# A helical minibinder against heme synthase

A phenylalanine projects from a helix of bacterial hydrogen peroxide-dependent heme synthase, with arginines nearby on the same helix and a largely hydrophobic sheet alongside. This is the site addressed by a 70-residue minibinder. All structures and changes in binding described here come from computation, not experiment.

Target sequence: MDNRYSFVGGKEGIWQVTDVRSIAGSSLDLVERVNVVNDAVAELPLDSSWVLQSFTSNVRYAMRDEVTALRAVQPVLNRSEAISAVLIPIKKTVAWWEMAQDERRAIFEEQSHHTAVGLDYLPEVARRLMHCRDLGEPFDFLTWFEFAPEHTKAFDELLVRMRASKEWEYVEREVEVRLIRDDIS

Starting binder: GFESFDEMFEYIFDNATSEEDAVKIFFDILNEFLEENGSEDPEAQRIVYQAEDDFFWFLLFFGPALRRRR

The binder's second and third helices meet around that phenylalanine, target Phe108. Its third helix also lies across the sheet, while its first reaches target Leu70. Each step introduces mutations into the template, the best binder so far, and is judged against it.

## The helical face around target Arg104 and Arg105

The first step combines p.Glu3Trp with p.Phe27Tyr, and predicted binding is weaker. Tyr27 keeps the phenylalanine's contacts with target Gln101, Arg105 and Phe108, while Trp3 only grazes the target. The salt bridge from binder Asp28 to target Arg105 disappears, as does the hydrogen bond from binder Tyr49 to target Arg104, which may explain the decline.

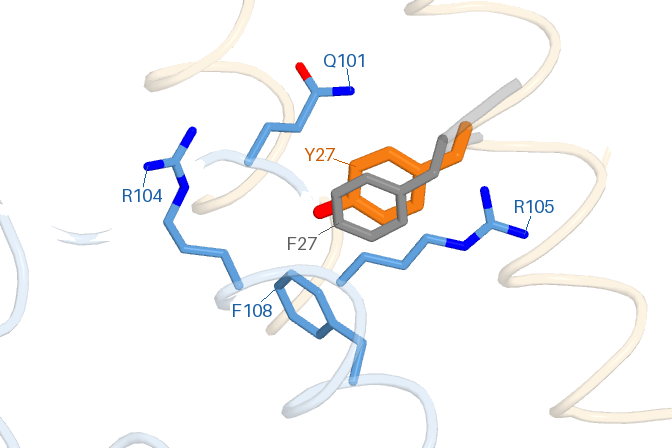
The p.Phe27Tyr site with target Gln101, Arg104, Arg105 and Phe108, showing the old side chain in gray, the new in orange and target residues in blue. In every panel, a dashed line is a polar contact in that particular model; a bond that most other predictions lack is treated as absent in the text.

With p.Leu30Lys and p.Tyr49Phe, computed binding goes down. Lys30 settles against target Gln101. Phe49 still rests on target Trp97 and Arg104, but without a hydroxyl it cannot hydrogen-bond to the former's backbone or to the arginine. This suggests that position 49 benefits from a polar group, although the Asp28 salt bridge is also lost.

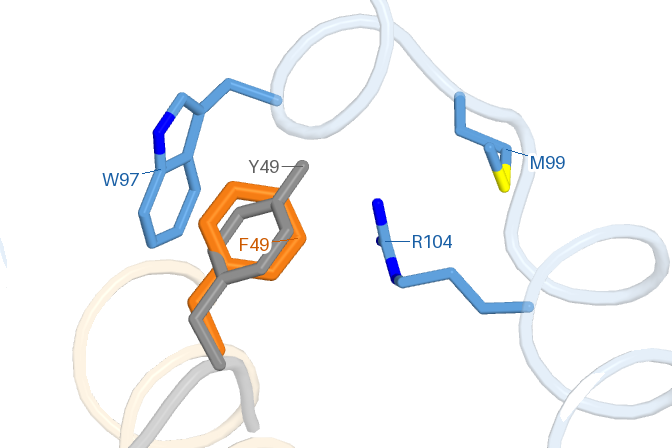
The p.Tyr49Phe mutation beside target Trp97, Met99 and Arg104.

The pair p.Lys24Met and p.Phe27Asp is strongly disfavored by the calculation. Position 24 has little contact to lose. Asp27 forms a salt bridge with target Arg105, but Asp28 loses its own, and the ring that covered target Gln101 and Phe108 is gone. The new charge pair seems a poor substitute for that packing.

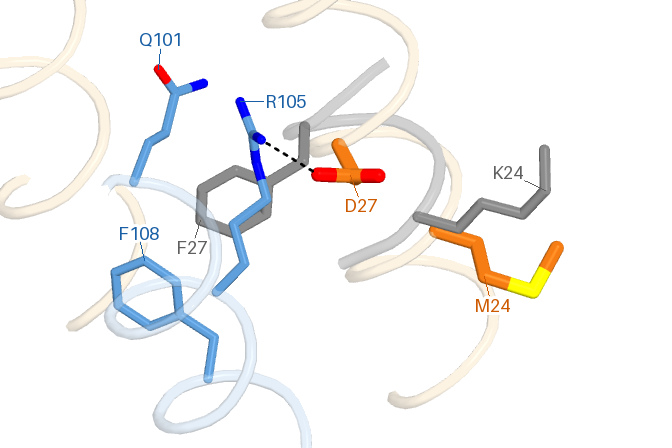
The p.Phe27Asp and p.Lys24Met mutations with target Gln101, Arg105 and Phe108.

Introducing p.Lys24Arg and p.Glu52Asp is expected to reduce affinity. Arg24, like the lysine, only brushes target Arg105. Asp52 keeps the salt bridge to target Arg104 and adds a hydrogen bond to target Gln101. Binder Tyr49 loses its bond to that arginine, but the contacts offer no clear explanation.

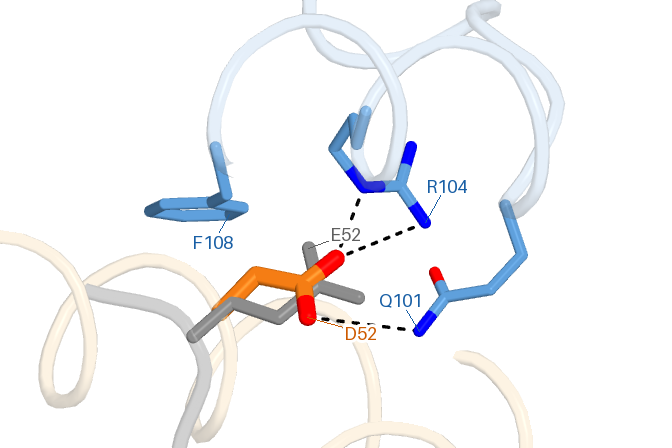
The p.Glu52Asp mutation among target Gln101, Arg104 and Phe108.

## The third helix and the sheet

Next come p.Asp54Glu and p.Trp57Phe, and predicted binding is stronger. Glu54, one methylene longer than aspartate, hydrogen-bonds to target His131 in place of target Ser57. Phe57 retains the tryptophan's contacts with target Leu129, Thr143, Phe145 and Met162 and adds Phe141, so the smaller ring may fit this hydrophobic patch more closely. Either mutation could be responsible, and both enter the template.

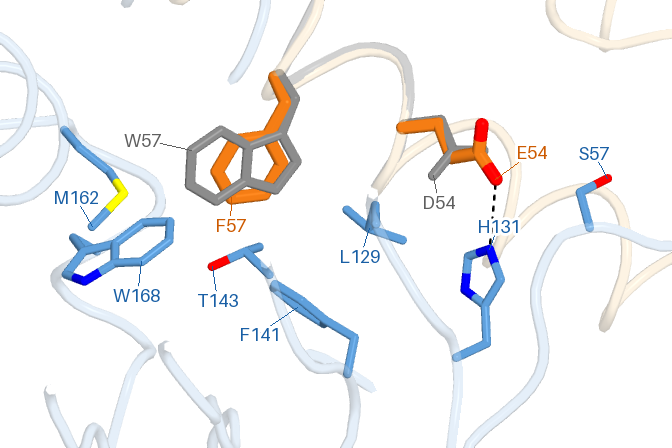
The p.Trp57Phe and p.Asp54Glu mutations with target Ser57, Leu129, His131, Phe141, Thr143, Met162 and Trp168.

After p.Asp53Glu and p.Pro64Gly, computed binding is essentially unchanged. Either acid at position 53 pairs with target Lys92 while lying near the like charge of target Glu167. Gly64 adds a backbone hydrogen bond to target Leu119, without evident net benefit. The template stays as it is.

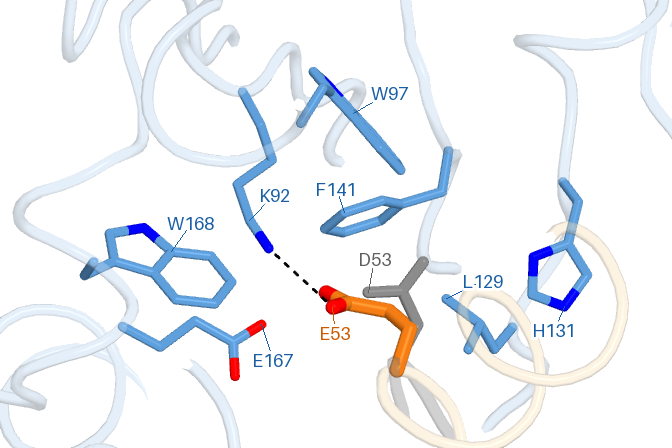
The p.Asp53Glu mutation near target Lys92, Leu129, Phe141 and Glu167.

A design carrying p.Tyr49Arg and p.Leu60Pro is expected to be a weaker binder. Arg49 places a positive charge next to target Arg104. Pro60 gives up the leucine's packing on target Leu158, Arg161 and Met162, and proline tends to distort a helix. Both are plausible causes, and the binder shifts on the target.

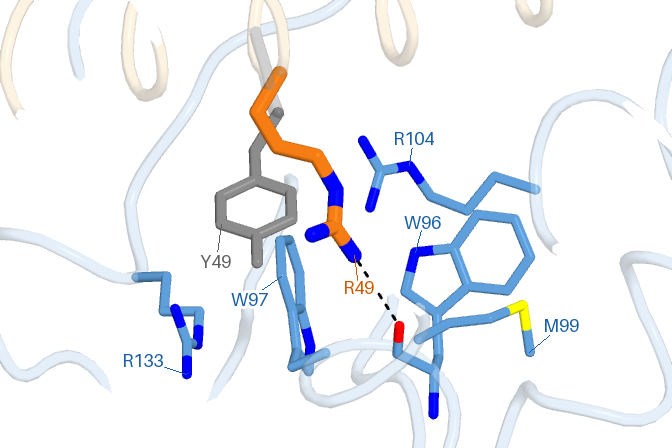
The p.Tyr49Arg mutation beside target Trp97, Arg104 and Arg133.

With p.Asp28Leu and p.Glu54Lys, predicted binding is much weaker. Leu28 cannot form the salt bridge to target Arg105 and finds no lasting partner. Lys54 leaves target Leu129 and His131, making only faint contact with target Tyr61. Two acidic anchors vanish together, so their separate contributions are unknown.

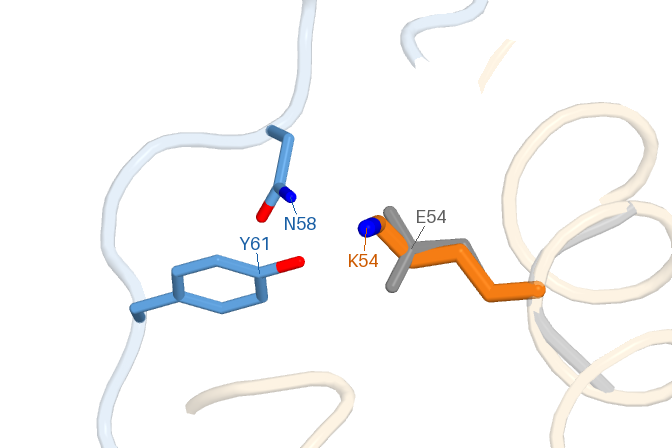
The p.Glu54Lys mutation near target Asn58 and Tyr61, with the old binder laid onto the new pose.

Computed binding falls sharply with p.Arg46Gly and p.Phe58Gly. Gly46 loses the arginine's contact with target Asp134, and the binder changes position. Phe58 has little target contact in this template, so its removal may matter mainly within the binder. Two glycines are also likely to loosen the third helix.

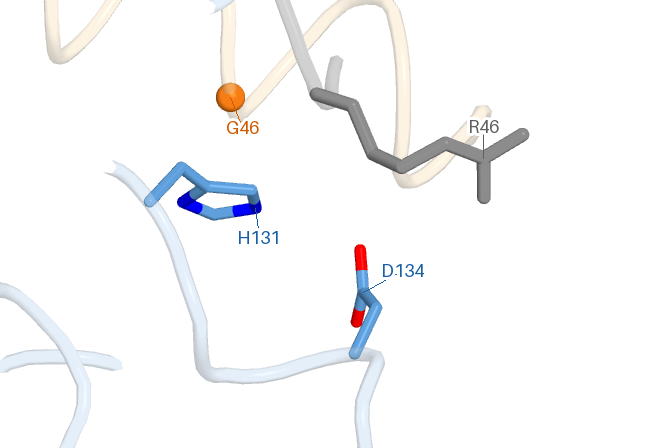
The p.Arg46Gly mutation opposite target His131 and Asp134.

The combination of p.Phe27Ile and p.Leu60Arg is expected to reduce affinity greatly. Ile27 touches target Arg105 and Glu109 but misses Gln101 and Phe108. Arg60 keeps only target Met162 from the leucine's partners and brings charge to a largely nonpolar patch. Hydrophobic character alone may be insufficient at position 27, though this step cannot separate the two effects.

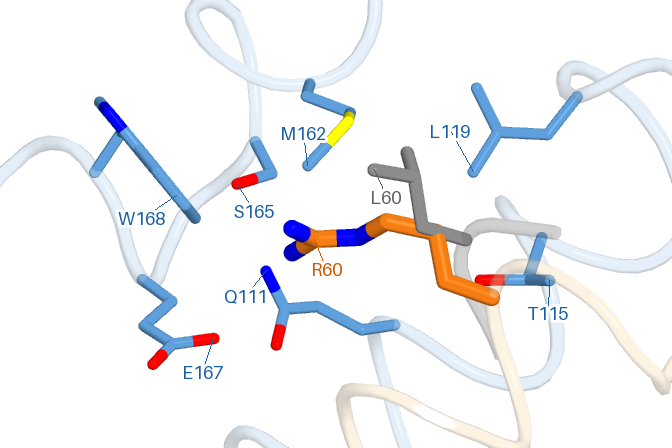
The p.Leu60Arg mutation with target Thr115, Leu119, Met162 and Trp168.

When p.Glu20Tyr accompanies p.Phe57Gln, the design is disfavored by the calculation. Tyr20 lies against target Glu109 and His113 but loses the hydrogen bond to the histidine. Gln57 touches only target Leu129, abandoning Phe141, Thr143, Phe145 and Met162. A polar amide probably serves this patch less well than an aromatic ring.

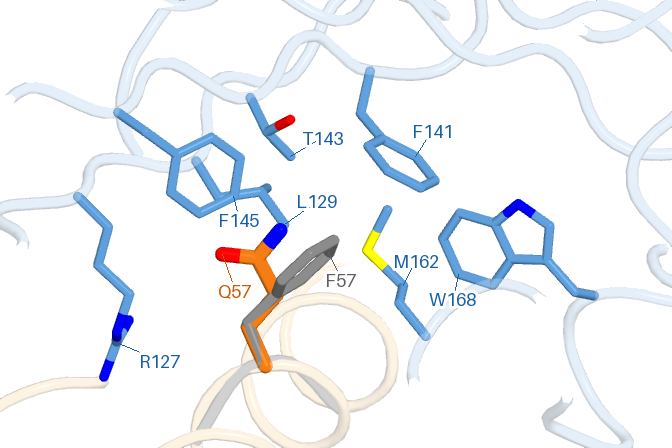
The p.Phe57Gln mutation facing target Leu129, Phe141, Thr143, Phe145 and Met162.

## The binder's amino-terminal region and its neighbors

The mutations p.Glu10Asn and p.Phe58Met make predicted binding far weaker. Asn10 exchanges packing on target Leu70 for a hydrogen bond to the backbone of target Arg71, and Met58 reaches target Val73 and Gln74. These gains come with a shifted binder, in which Phe5, Asp28 and Arg46 lose contacts. New local interactions may therefore cost more than they return.

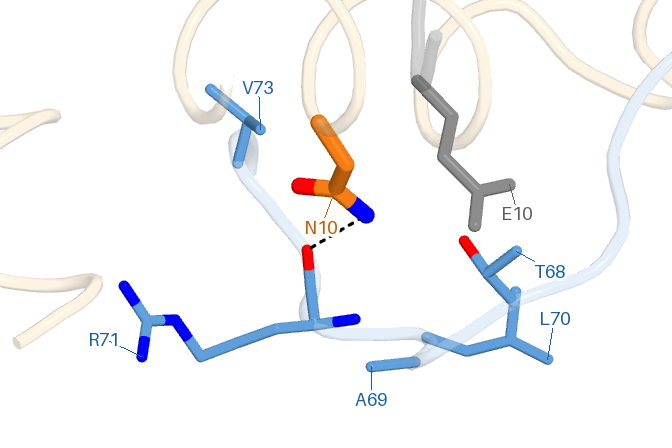
The p.Glu10Asn mutation beside target Thr68, Leu70 and Arg71.

For p.Glu10Phe with p.Glu54Tyr, computed binding drops steeply. Phe10 leaves target Leu70 for Glu66 and Val67. Tyr54 still packs against target Leu129 and His131, but its hydrogen bonds go to the backbone of target Ser57 and Leu129. Binder Phe57 and Phe61 each lose a hydrophobic partner, perhaps because the added bulk disturbs the seating of their helix.

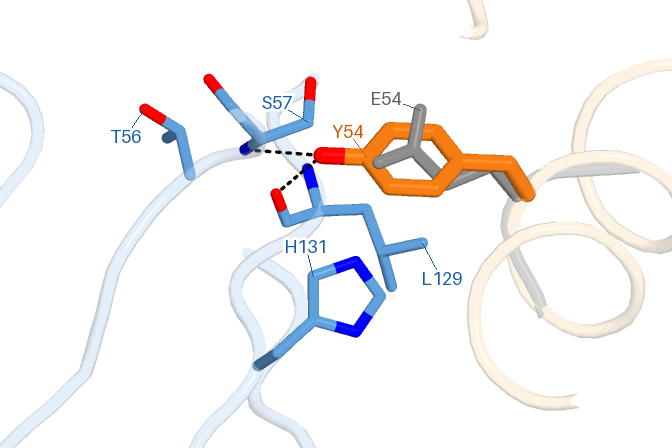
The p.Glu54Tyr mutation with target Thr56, Ser57, Leu129 and His131.

The variant with p.Glu3Val and p.Glu19Asn is expected to be a much weaker binder. Position 3 remains at the fringe, and Asn19 touches target Ser112 just as the glutamate does. The Asp28 salt bridge is lost again, but the contacts hardly account for so large an effect.

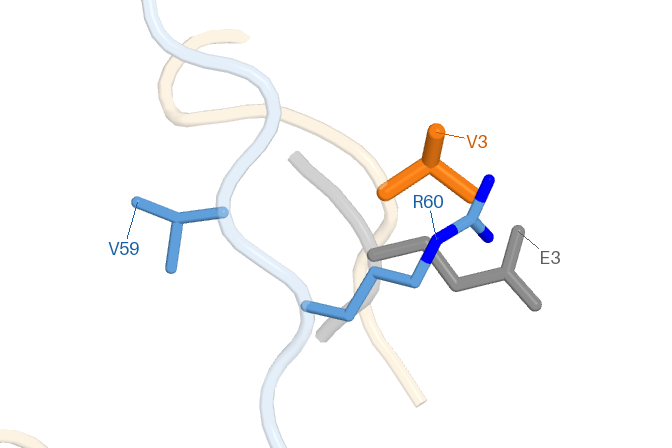
The p.Glu3Val mutation near target Val59 and Arg60, with the old binder laid onto the new pose.

## The center and rims of the site

Making p.Glu3Ser and p.Asp53Ser leaves predicted binding about level, and the template is retained. Ser3 stays peripheral. Ser53 gives up the salt bridge to target Lys92 but also escapes the repulsion from target Glu167, and these effects may cancel.

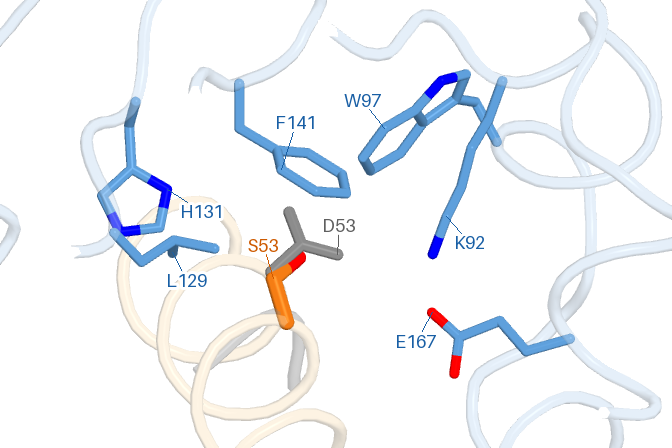
The p.Asp53Ser mutation near target Lys92, His131, Phe141 and Glu167.

The step with p.Asp6Glu and p.Phe56Glu is heavily disfavored by the calculation. Neither acid at position 6 has a steady partner. Phe56, by contrast, nestles among target Phe108, Met162, Ser165, Glu167 and Trp168, whereas Glu56 merely skims target Phe108 and the binder shifts. Replacing this ring with a charge is the likely cause.

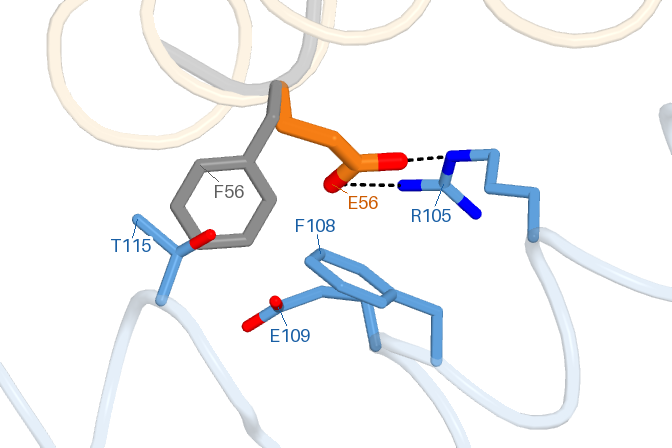
The p.Phe56Glu mutation near target Arg105, Phe108 and Glu109, with the old binder laid onto the new pose.

Together, p.Tyr49Asp and p.Phe62Tyr are expected to enhance affinity. Asp49 keeps contact with target Trp97 and forms salt bridges with target Arg104 and Arg133, a charge match that neither phenylalanine nor arginine can offer. Tyr62 stays on target Val73 and Gln74, trades Tyr121 for Leu70, and hydrogen-bonds to target Arg127. Binder Glu52 loses some packing. The gain cannot be assigned to one mutation, and both join the template.

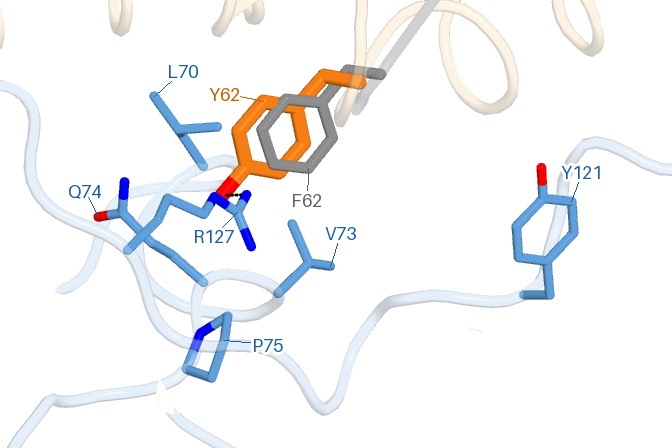
The p.Phe62Tyr mutation with target Leu70, Val73, Gln74, Tyr121 and Arg127.

With p.Phe13Ser and p.Glu20Tyr, computed binding goes down markedly. Ser13 is too small to cover target Ala69 and Leu70 as the ring does, and Tyr20 loses hold of target His113. The binder shifts and sheds further contacts. Since Tyr20 also appears in an earlier disfavored pair, the lost ring may not be solely responsible.

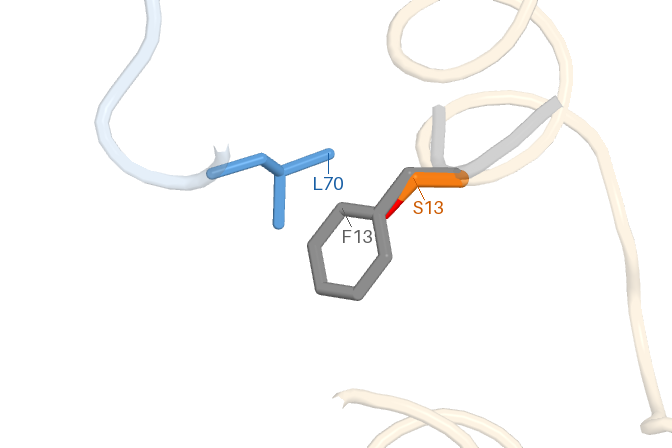
The p.Phe13Ser mutation beside target Leu70, with the old binder laid onto the new pose.

## The resulting interface

The best design overall carries p.Tyr49Asp, p.Asp54Glu, p.Trp57Phe and p.Phe62Tyr. Its predicted binding is much stronger than that of the starting binder, and its interface is modelled with confidence.

Final binder: GFESFDEMFEYIFDNATSEEDAVKIFFDILNEFLEENGSEDPEAQRIVDQAEDEFFFFLLFYGPALRRRR

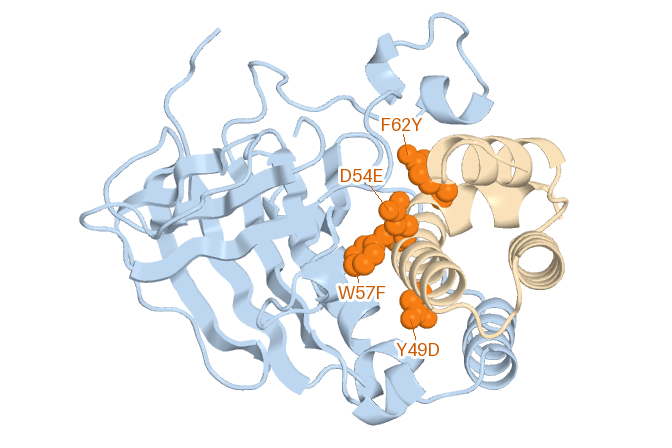
The whole final complex, with the target in pale blue, the binder in pale orange and the side chains that differ from the start as orange spheres.

## What the target asks of a binder

The predictions favor a hydrophobic center supplied mainly by the third helix. Binder Phe56 lies between target Phe108 and Trp168, Phe57 and Phe61 cover the sheet, and Leu60 meets target Leu158 and Met162. On either flank, Phe27 reaches target Phe108 and Phe13 covers target Leu70.

Around this center, the calculation prefers polar groups matched to their partners: binder Asp49 for target Arg104 and Arg133, Glu52 for target Arg104, Asp28 for target Arg105, Glu54 for target His131, and Tyr62 for target Arg127. Binder positions 53 and 64 appear more tolerant.

Because the mutations come in pairs, these preferences are inferences. The predictions argue against charged or small polar replacements for the packing residues, positive charge at positions 49 and 54, a bulky ring at 54, and glycine or proline in the stretch of the third helix that lies on the target. They also favor preserving the existing pose, since every step that shifts it weakens computed binding despite any new contacts.